# Antibody Fv design against a Clostridia helix-turn-helix domain-containing protein

Target sequence: MDAAGLGNRIHEVRRRAGISSDKLAELCDVGAVHIRKIESGSKVPSIQLFTRICNALQISPHYLLQDSLNGEITQG

Starting Fv, numbered sequentially along each chain: VH: EVQLQQSGPELEKPGASVKISCKASGYTFTNYYMNWVKQSNGKSLEWIGNIYPKFDLISYNQKFKGRATLTVDKSSSTAYMQLKSLTSEDSAVYYCARLIIEIMGMDYWGQGTTLTVSS VL: DIQMTQSPASLSASVGETVTITCRASKNIRKFLAWYQQKQGKSPQLLVYNANNLAEGVPSRFSGSGSGTQFSLKINSLQPEDFGSYYCQHGDELPLTFGGGTKLEIK

Predicted starting complex, target first:
Amino acid sequence: MDAAGLGNRIHEVRRRAGISSDKLAELCDVGAVHIRKIESGSKVPSIQLFTRICNALQISPHYLLQDSLNGEITQG
Amino acid sequence: EVQLQQSGPELEKPGASVKISCKASGYTFTNYYMNWVKQSNGKSLEWIGNIYPKFDLISYNQKFKGRATLTVDKSSSTAYMQLKSLTSEDSAVYYCARLIIEIMGMDYWGQGTTLTVSS
Amino acid sequence: DIQMTQSPASLSASVGETVTITCRASKNIRKFLAWYQQKQGKSPQLLVYNANNLAEGVPSRFSGSGSGTQFSLKINSLQPEDFGSYYCQHGDELPLTFGGGTKLEIK
């Protein structure tokens, strides 16, 4: 798992969507520090939190995970 | 098929307000950002703002903040843009457009609503 | 705000010619650049996204290129239906901004 790649993509999508880290944390029902740690790559979200992040940003899981994936194929 | 059907032409006086609608069909309305774009003199394009209907998340171009109000009615899959304190500079064609966040591009556009503001 | 400088503002060309329209961003927008085609009296239509990917249904005679601050749209072998206006748009941050447009007219 490329935690830094995942975190960077979450950060960049959030920024382009105009959503603050505090607002994303609110939408995902977690603390803002937790979101910041995920975006920095210090923490990897649970699958449940990752799903909430995708829904909040309206972004595909594949887009966020592509730095950890082998192109079109999920490594599992 | 995805369709965005906008309300008809508007004629208003300076100082009035107008509310333009954009009815979406052919996709899950709440899952996509709806954008509003102004086209002046048949050429200049300006982004007004967008709304993510699922959470009513709204972003405005600072140029329009305070005068434009974006809303949605999820039950009718309809987005609205209200513009108040109209001047002749607001005379333009206004478009709604669906944004794809992954590419930050607008893949489907409404037919446009012409607003004329004159004394 | 990121300024998008599009050139030329107007362009006359004959059917069968190849034309290139350019767009310059005031800061690095990576590849978050879209191109739109607007025919007279119609709404804009997405033509290219992420600088070089054709939208669904767009003929292969269109191609986009560039990254960073310099971008181009090339139209090979112009067809009658290609005349109209073209706009670039960045998506690297909000607000989204558009180039000033290029009107492509038949010579």
């Amino acid at each position: 798992m490329d935690a830094a790649g995942l975190g960077n993509r979450i950060h960049e999508v959030r920024r382009r969507a105009g959503i603050s880290s505090d607002k994303l944390a609110e939408l995902c029902d977690v603390g803002a520090v937790h979101i910041r740690k995920i975006e920095s790559g210090s923490k990897v979200p649970s699958i449940q939190l990752f799903t909430r992040i995708c829904n909040a940003l309206q972004i595909s899981p594949h887009y966020l995970l592509q730095d950890s994936l082998n192109g079109e194929i999920t490594q599992g | 098929e995805v369709q965005l059907q906008q309300s008809g032409p508007e004629l208003e006086k300076p100082g009035a307000s107008v509310k333009i609608s954009c009815k979406a069909s052919g996709y899950t309305f709440t899952n996509y950002y709806m954008n509003w774009v102004k086209q002046s003199n048949g050429k200049s394009l300006e982004w007004i703002g967008n709304i993510y209907p699922k959470f009513d998340l709204i972003s405005y171009n600072q140029k329009f903040k305070g005068r434009a109000t974006l809303t949605v009615d999820k039950s009718s899959s309809t987005a609205y843009m209200q513009l108040k304190s109209l001047t002749s500079e607001d005379s333009a064609v206004y478009y709604c457009a669906r944004l794809i966040i992954e590419i930050m591009g607008m893949d489907y556009w409404g037919q446009g609503t012409t607003l004329t503001v004159s004394s | 705000d990121i300024q998008m400088t599009q050139s030329p503002a107007s362009l006359s060309a004959s059917v069968g010619e190849t034309v290139t329209i350019t767009c310059r961003a005031s800061k690095n927008i990576r590849k978050f650049l879209a191109w739109y085609q607007q025919k007279q009296g119609k709404s804009p239509q997405l033509l290219v996204y992420n600088a070089n990917n054709l939208a669904e249904g767009v003929p292969s005679r269109f191609s986009g290129s560039g990254s960073g601050t310099q971008f181009s749209l090339k139209i090979n072998s112009l067809q009658p239906e290609d005349f109209g206006s073209y706009y670039c748009q960045h998506g690297d941050e909000l607000p989204l901004t558009f180039g000033g447009g290029t009107k492509l007219e038949i010579k």

All structures and binding outcomes here are computed predictions, not measurements.

## Trial 1: heavy K54H and F55W

In CDR-H2, heavy K54 grazes target N55, while heavy F55 rests against target L27 and A56. The double mutant is a far poorer predicted binder than the starting design. It has no reliable modelled placement, so neither mutation can be singled out.

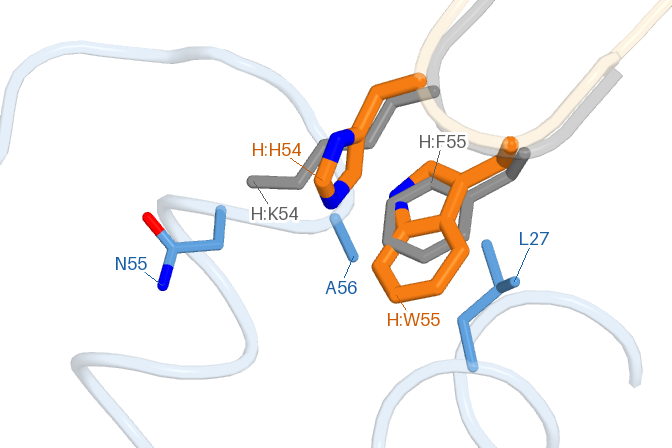
Heavy K54H and F55W near target L27, N55 and A56, with old side chains gray, new ones orange and target residues blue. The close-ups each come from a single predicted structure, whose polar contacts are dashed; the text counts only contacts that most of the models share.

## Trial 2: heavy E102L and light F32D

Heavy E102, in CDR-H3, lies against target I59 and Y63 and hydrogen-bonds to the S60 backbone. Light F32, in CDR-L1, leans on target R16. Mutating both is predicted to diminish binding sharply, and the docking becomes uncertain. Losing a polar side chain and an aromatic surface could each contribute.

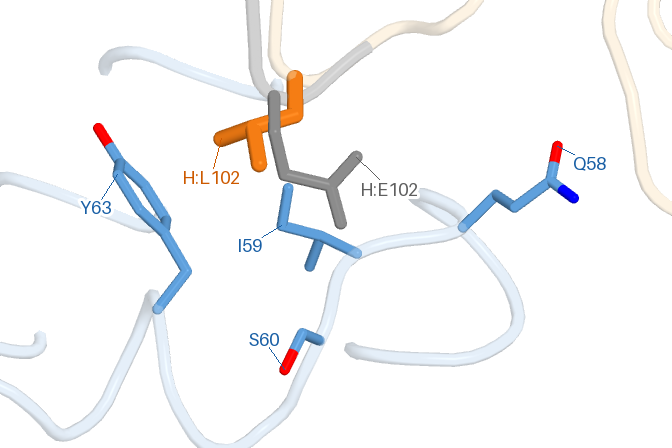
Heavy E102L with target Q58, I59, S60 and Y63.

## Trial 3: heavy F55S and light G91E

Heavy F55 covers target L27 and A56, and light G91, in CDR-L3, just reaches target R16. This variant is a much poorer predicted binder, with no dependable orientation. Serine may leave the hydrophobic patch exposed, or glutamate may not fit where glycine sits.

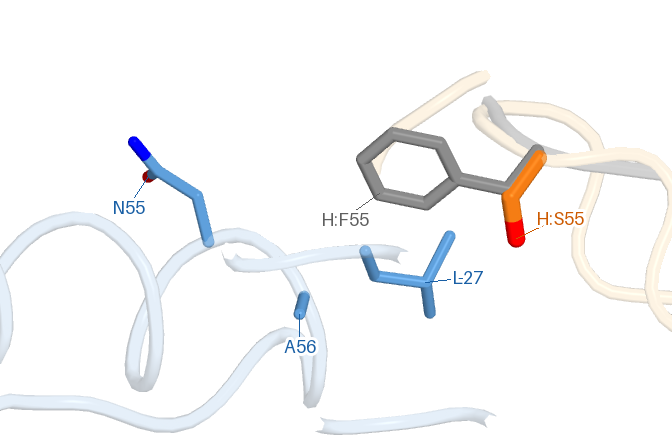
Heavy F55S, overlaid on the earlier pose, with target L27, N55 and A56.

## Trial 4: light F32W and D92Q

Light F32 contacts target R16, while light D92 holds target R15 through a salt bridge and a backbone hydrogen bond. Predicted binding falls steeply, and the complex is too uncertain to read. The larger ring and the lost charge are both possible causes.

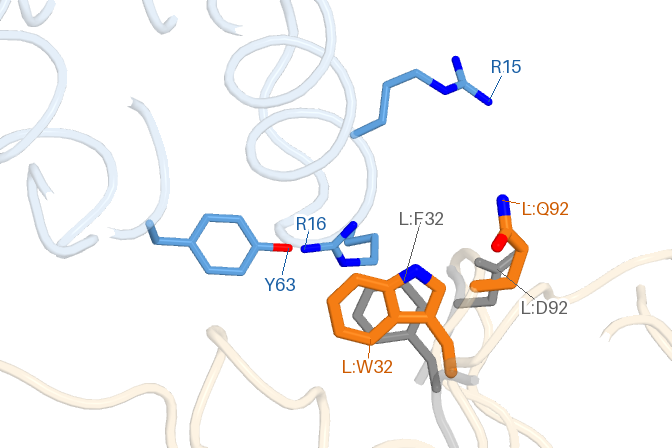
Light F32W and D92Q with target R15, R16 and Y63.

## Trial 5: heavy I101T

Heavy I101, in CDR-H3, sits against target A17, Q58 and I59. Threonine is predicted to boost binding greatly, and this design becomes the current lead.

Heavy T101 contacts target Q58 and hydrogen-bonds to both its side chain and its backbone, while light L94 gains contact with target A17. A small, hydroxyl-bearing residue probably suits the neighboring glutamine in this setting.

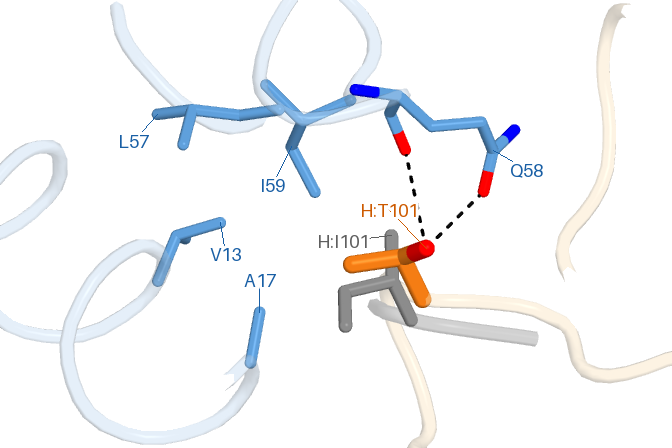
Heavy I101T with target V13, A17, L57, Q58 and I59.

## Trial 6: light R30M and F32E

In CDR-L1, light R30 is close to the like-charged target R15, and light F32 lies along target R16. The result is a far poorer predicted binder than the current lead and cannot be placed with confidence. Charges that look better matched may not make up for losing the ring, though the mutations are not separated.

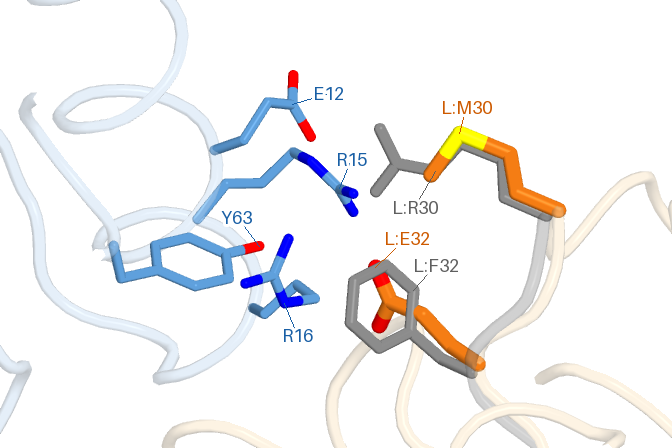
Light R30M and F32E, overlaid on the earlier pose, with target E12, R15, R16 and Y63.

## Trial 7: heavy T101I and E102L

Heavy T101 hydrogen-bonds to target Q58, and heavy E102 bonds to target S60 while touching I59 and Y63. Together these mutations are predicted to diminish binding. The new side chains still touch the same Q58, I59 and Y63, but the hydrogen bonds disappear, which likely explains the decline.

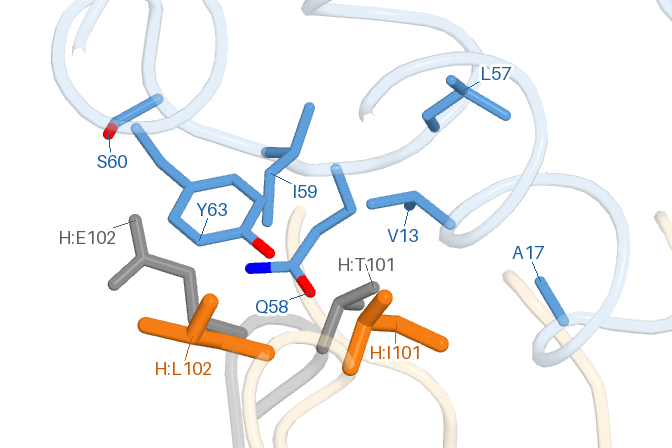
Heavy T101I and E102L with target V13, A17, L57, Q58, I59, S60 and Y63.

## Trial 8: heavy N31G and Y52I

Heavy N31, in CDR-H1, makes a backbone hydrogen bond to target Q58. Heavy Y52, in CDR-H2, touches Q58 and bonds to the target N55 backbone. The pair gives a better predicted binder, and both mutations join heavy T101 in the current lead.

Heavy G31 only brushes target Q58, and heavy I52 skims I19 and Q58. However, the backbones of heavy T30 and Y32 now bond to Q58, and heavy Y33 meets target A17, while heavy T101 loses part of its hold on Q58. The smaller residues may let CDR-H1 settle differently, but neither earns individual credit.

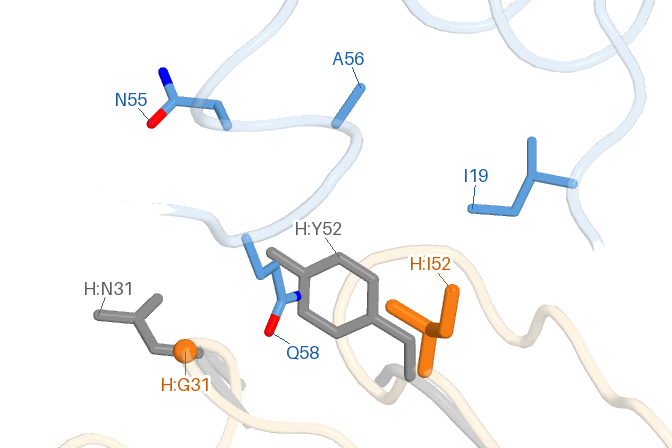
Heavy N31G and Y52I with target I19, N55, A56 and Q58.

## Trial 9: heavy E102L

Heavy E102 now bonds to both the side chain and backbone of target S60, beside I59 and Y63. Leucine alone makes a much poorer predicted binder, without a trustworthy docking. It cannot accept hydrogen bonds through its side chain, suggesting that the link to S60 matters.

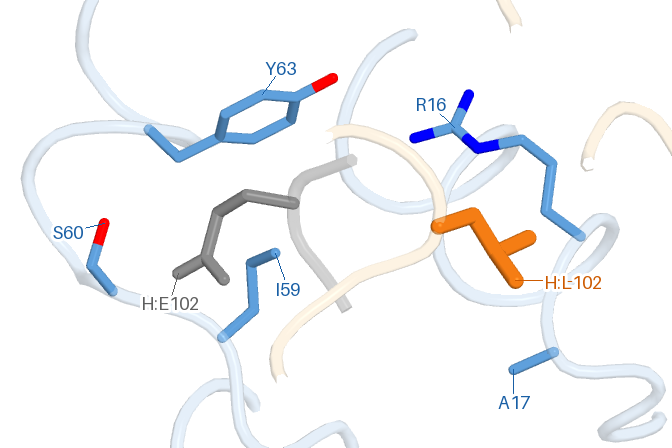
Heavy E102L, overlaid on the earlier pose, with target R16, A17, I59, S60 and Y63.

## Trial 10: heavy F55L and E102D

Heavy F55 contacts target L27 and A56, and heavy E102 reaches target I59, S60 and Y63. These conservative mutations are predicted to diminish binding severely. Leucine keeps the same neighbors, and aspartate still touches I59 and Y63 but no longer bonds to S60. The shorter acid may fall short, although losing the aromatic ring could also matter.

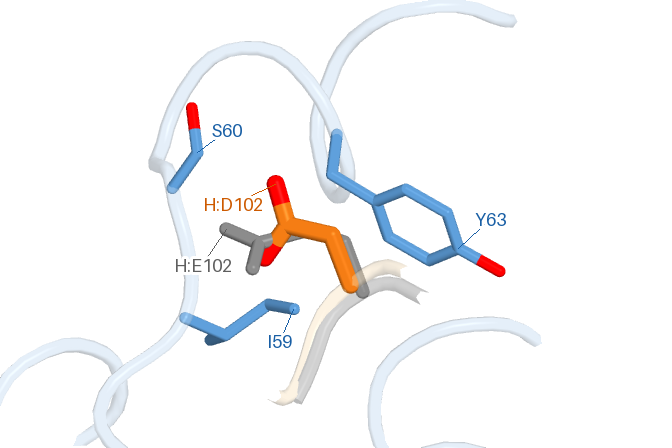
Heavy E102D with target I59, S60 and Y63.

## Trial 11: heavy F55R

Here the ring against target L27 and A56 is the only thing changed. The arginine variant is a far poorer predicted binder. It makes only glancing contact with L27, and heavy T30 loses its backbone bond to target Q58. A flexible, charged side chain seems ill suited to this nonpolar patch.

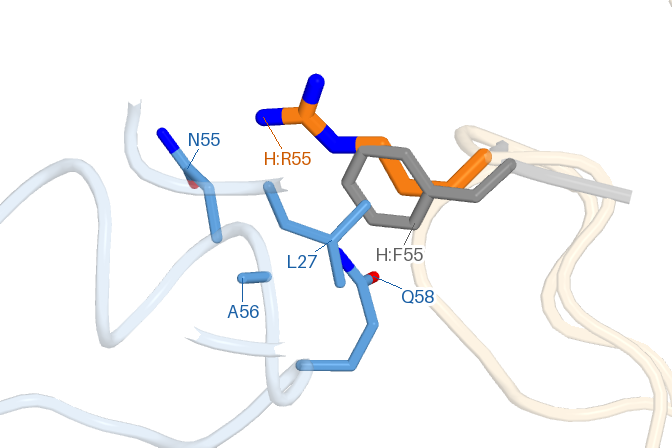
Heavy F55R with target L27, N55, A56 and Q58.

## Trial 12: heavy T101I and light R30Q

Heavy T101 bonds to the target Q58 backbone and touches I59, while light R30 remains near target R15. This combination is predicted to boost binding and becomes the current lead, restoring the original isoleucine.

Heavy I101 nestles against target A17 and I59, and light Q30 grazes target R16. Light L94 shifts from A17 to R16. Heavy Y32 loses its bond to Q58, and heavy E102 loses its bond to the S60 side chain. Relief of charge repulsion may help, and threonine may matter less after the trial 8 mutations, but these effects are not isolated.

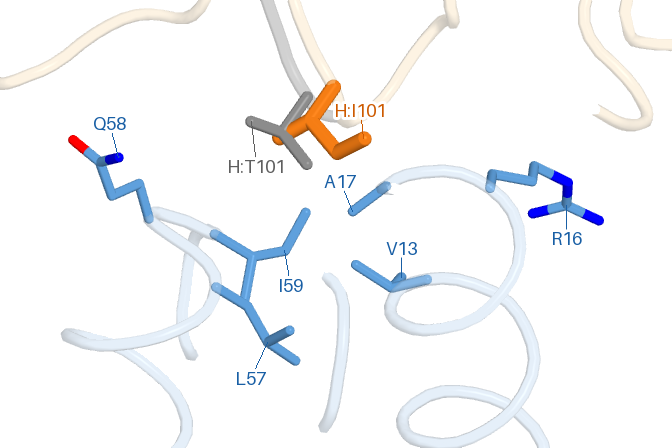
Heavy T101I with target V13, R16, A17, L57, Q58 and I59.

## Trial 13: heavy K54F

Heavy K54 now lies against target Q58. Phenylalanine yields a poorer predicted binder. The ring finds no lasting contact, heavy I52 leaves target I19, and light L94 trades target R16 for A17 and G18. Lysine's flexible chain probably fits this polar spot better.

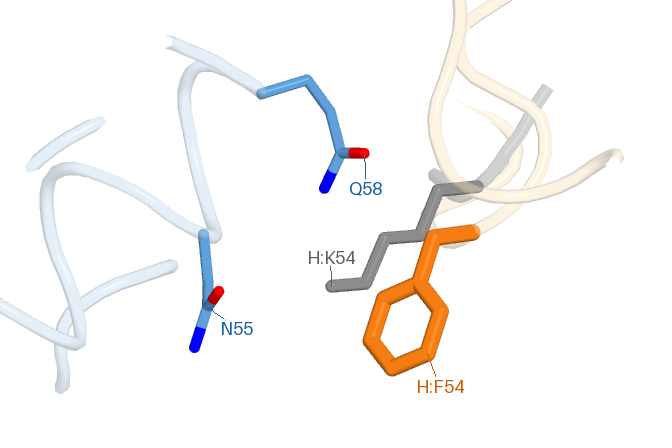
Heavy K54F with target N55 and Q58.

## Trial 14: heavy T30I and light F32M

Heavy T30 lightly touches target Q58, and light F32 rests on target R16. Predicted binding is essentially unchanged, so neither mutation is kept. Both new residues retain those contacts, while light D92 comes near the like-charged target E12. Methionine can apparently stand in for the ring along R16.

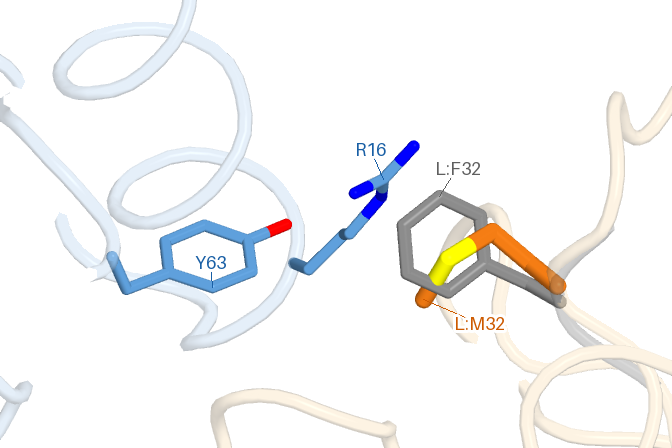
Light F32M with target R16 and Y63.

## Trial 15: heavy S59W and light D92E

Heavy S59, in CDR-H2, skims target A17 and G18, and light D92 makes a backbone hydrogen bond to target R15. The variant is a comparable predicted binder, and the current lead stands. Tryptophan contacts G18. Glutamate keeps the backbone bond and adds a salt bridge to R15, but its proximity to target E12 may offset that gain.

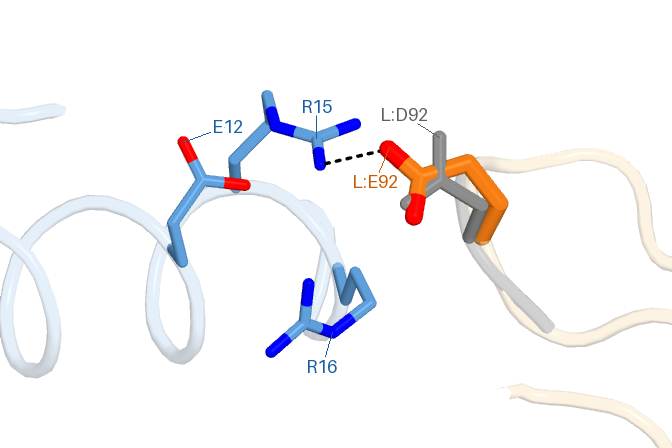
Light D92E with target E12, R15 and R16.

## Trial 16: heavy K54S and I101Y

Heavy K54 contacts target Q58, and heavy I101 sits against target A17 and I59. These mutations are predicted to diminish binding greatly.

Serine hardly reaches Q58. Tyrosine touches target V13, R16, A17 and I59 and bonds to the V13 and A17 backbones. Meanwhile, heavy I52 loses target I19, and light L94 moves from R16 to A17. The added contacts do not explain the drop, which may reflect crowding by tyrosine or the loss of lysine.

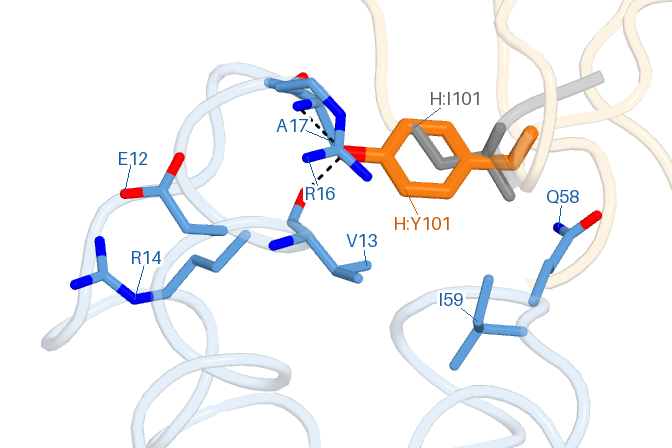
Heavy I101Y with target E12, V13, R14, R16, A17, Q58 and I59.

## The final design and the target's preferences

The best design comes from trial 12 and carries heavy N31G, heavy Y52I and light R30Q. It is a far better predicted binder than the start, with a confidently modelled interface.

Final sequence: VH: EVQLQQSGPELEKPGASVKISCKASGYTFTGYYMNWVKQSNGKSLEWIGNIIPKFDLISYNQKFKGRATLTVDKSSSTAYMQLKSLTSEDSAVYYCARLIIEIMGMDYWGQGTTLTVSS VL: DIQMTQSPASLSASVGETVTITCRASKNIQKFLAWYQQKQGKSPQLLVYNANNLAEGVPSRFSGSGSGTQFSLKINSLQPEDFGSYYCQHGDELPLTFGGGTKLEIK

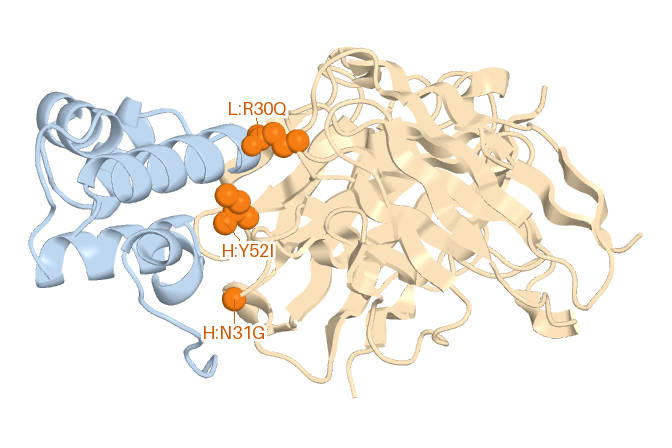
The final complex, with the target pale blue, the binder pale orange and side chains that differ from the start as orange spheres.

The predictions most clearly favor phenylalanine at heavy 55, over target L27 and A56, and glutamate at heavy 102, reaching the target S60 backbone beside I59 and Y63. Every variant replacing either fares worse, even with similar residues.

Around target A17, Q58 and I59, they favor a compact residue at heavy 101, with threonine or isoleucine depending on context, and lysine at heavy 54. Heavy Y33 also covers A17 and Q58 and bonds to the target L57 backbone. Heavy G31 and I52 are favored as a pair, with I52 meeting target I19 and heavy L57 meeting target K23.

Target R16 is flanked by nonpolar heavy M104, light L94 and light F32, where methionine appears tolerated. Near target R15, the favored designs keep an acid at light 92, and the best has a neutral residue at light 30.

The predictions argue against charge on the L27 patch, loss of the S60 backbone bond and phenylalanine at heavy 54. Acids at light 32 and tyrosine at heavy 101 also look risky, though they appear only in double mutants.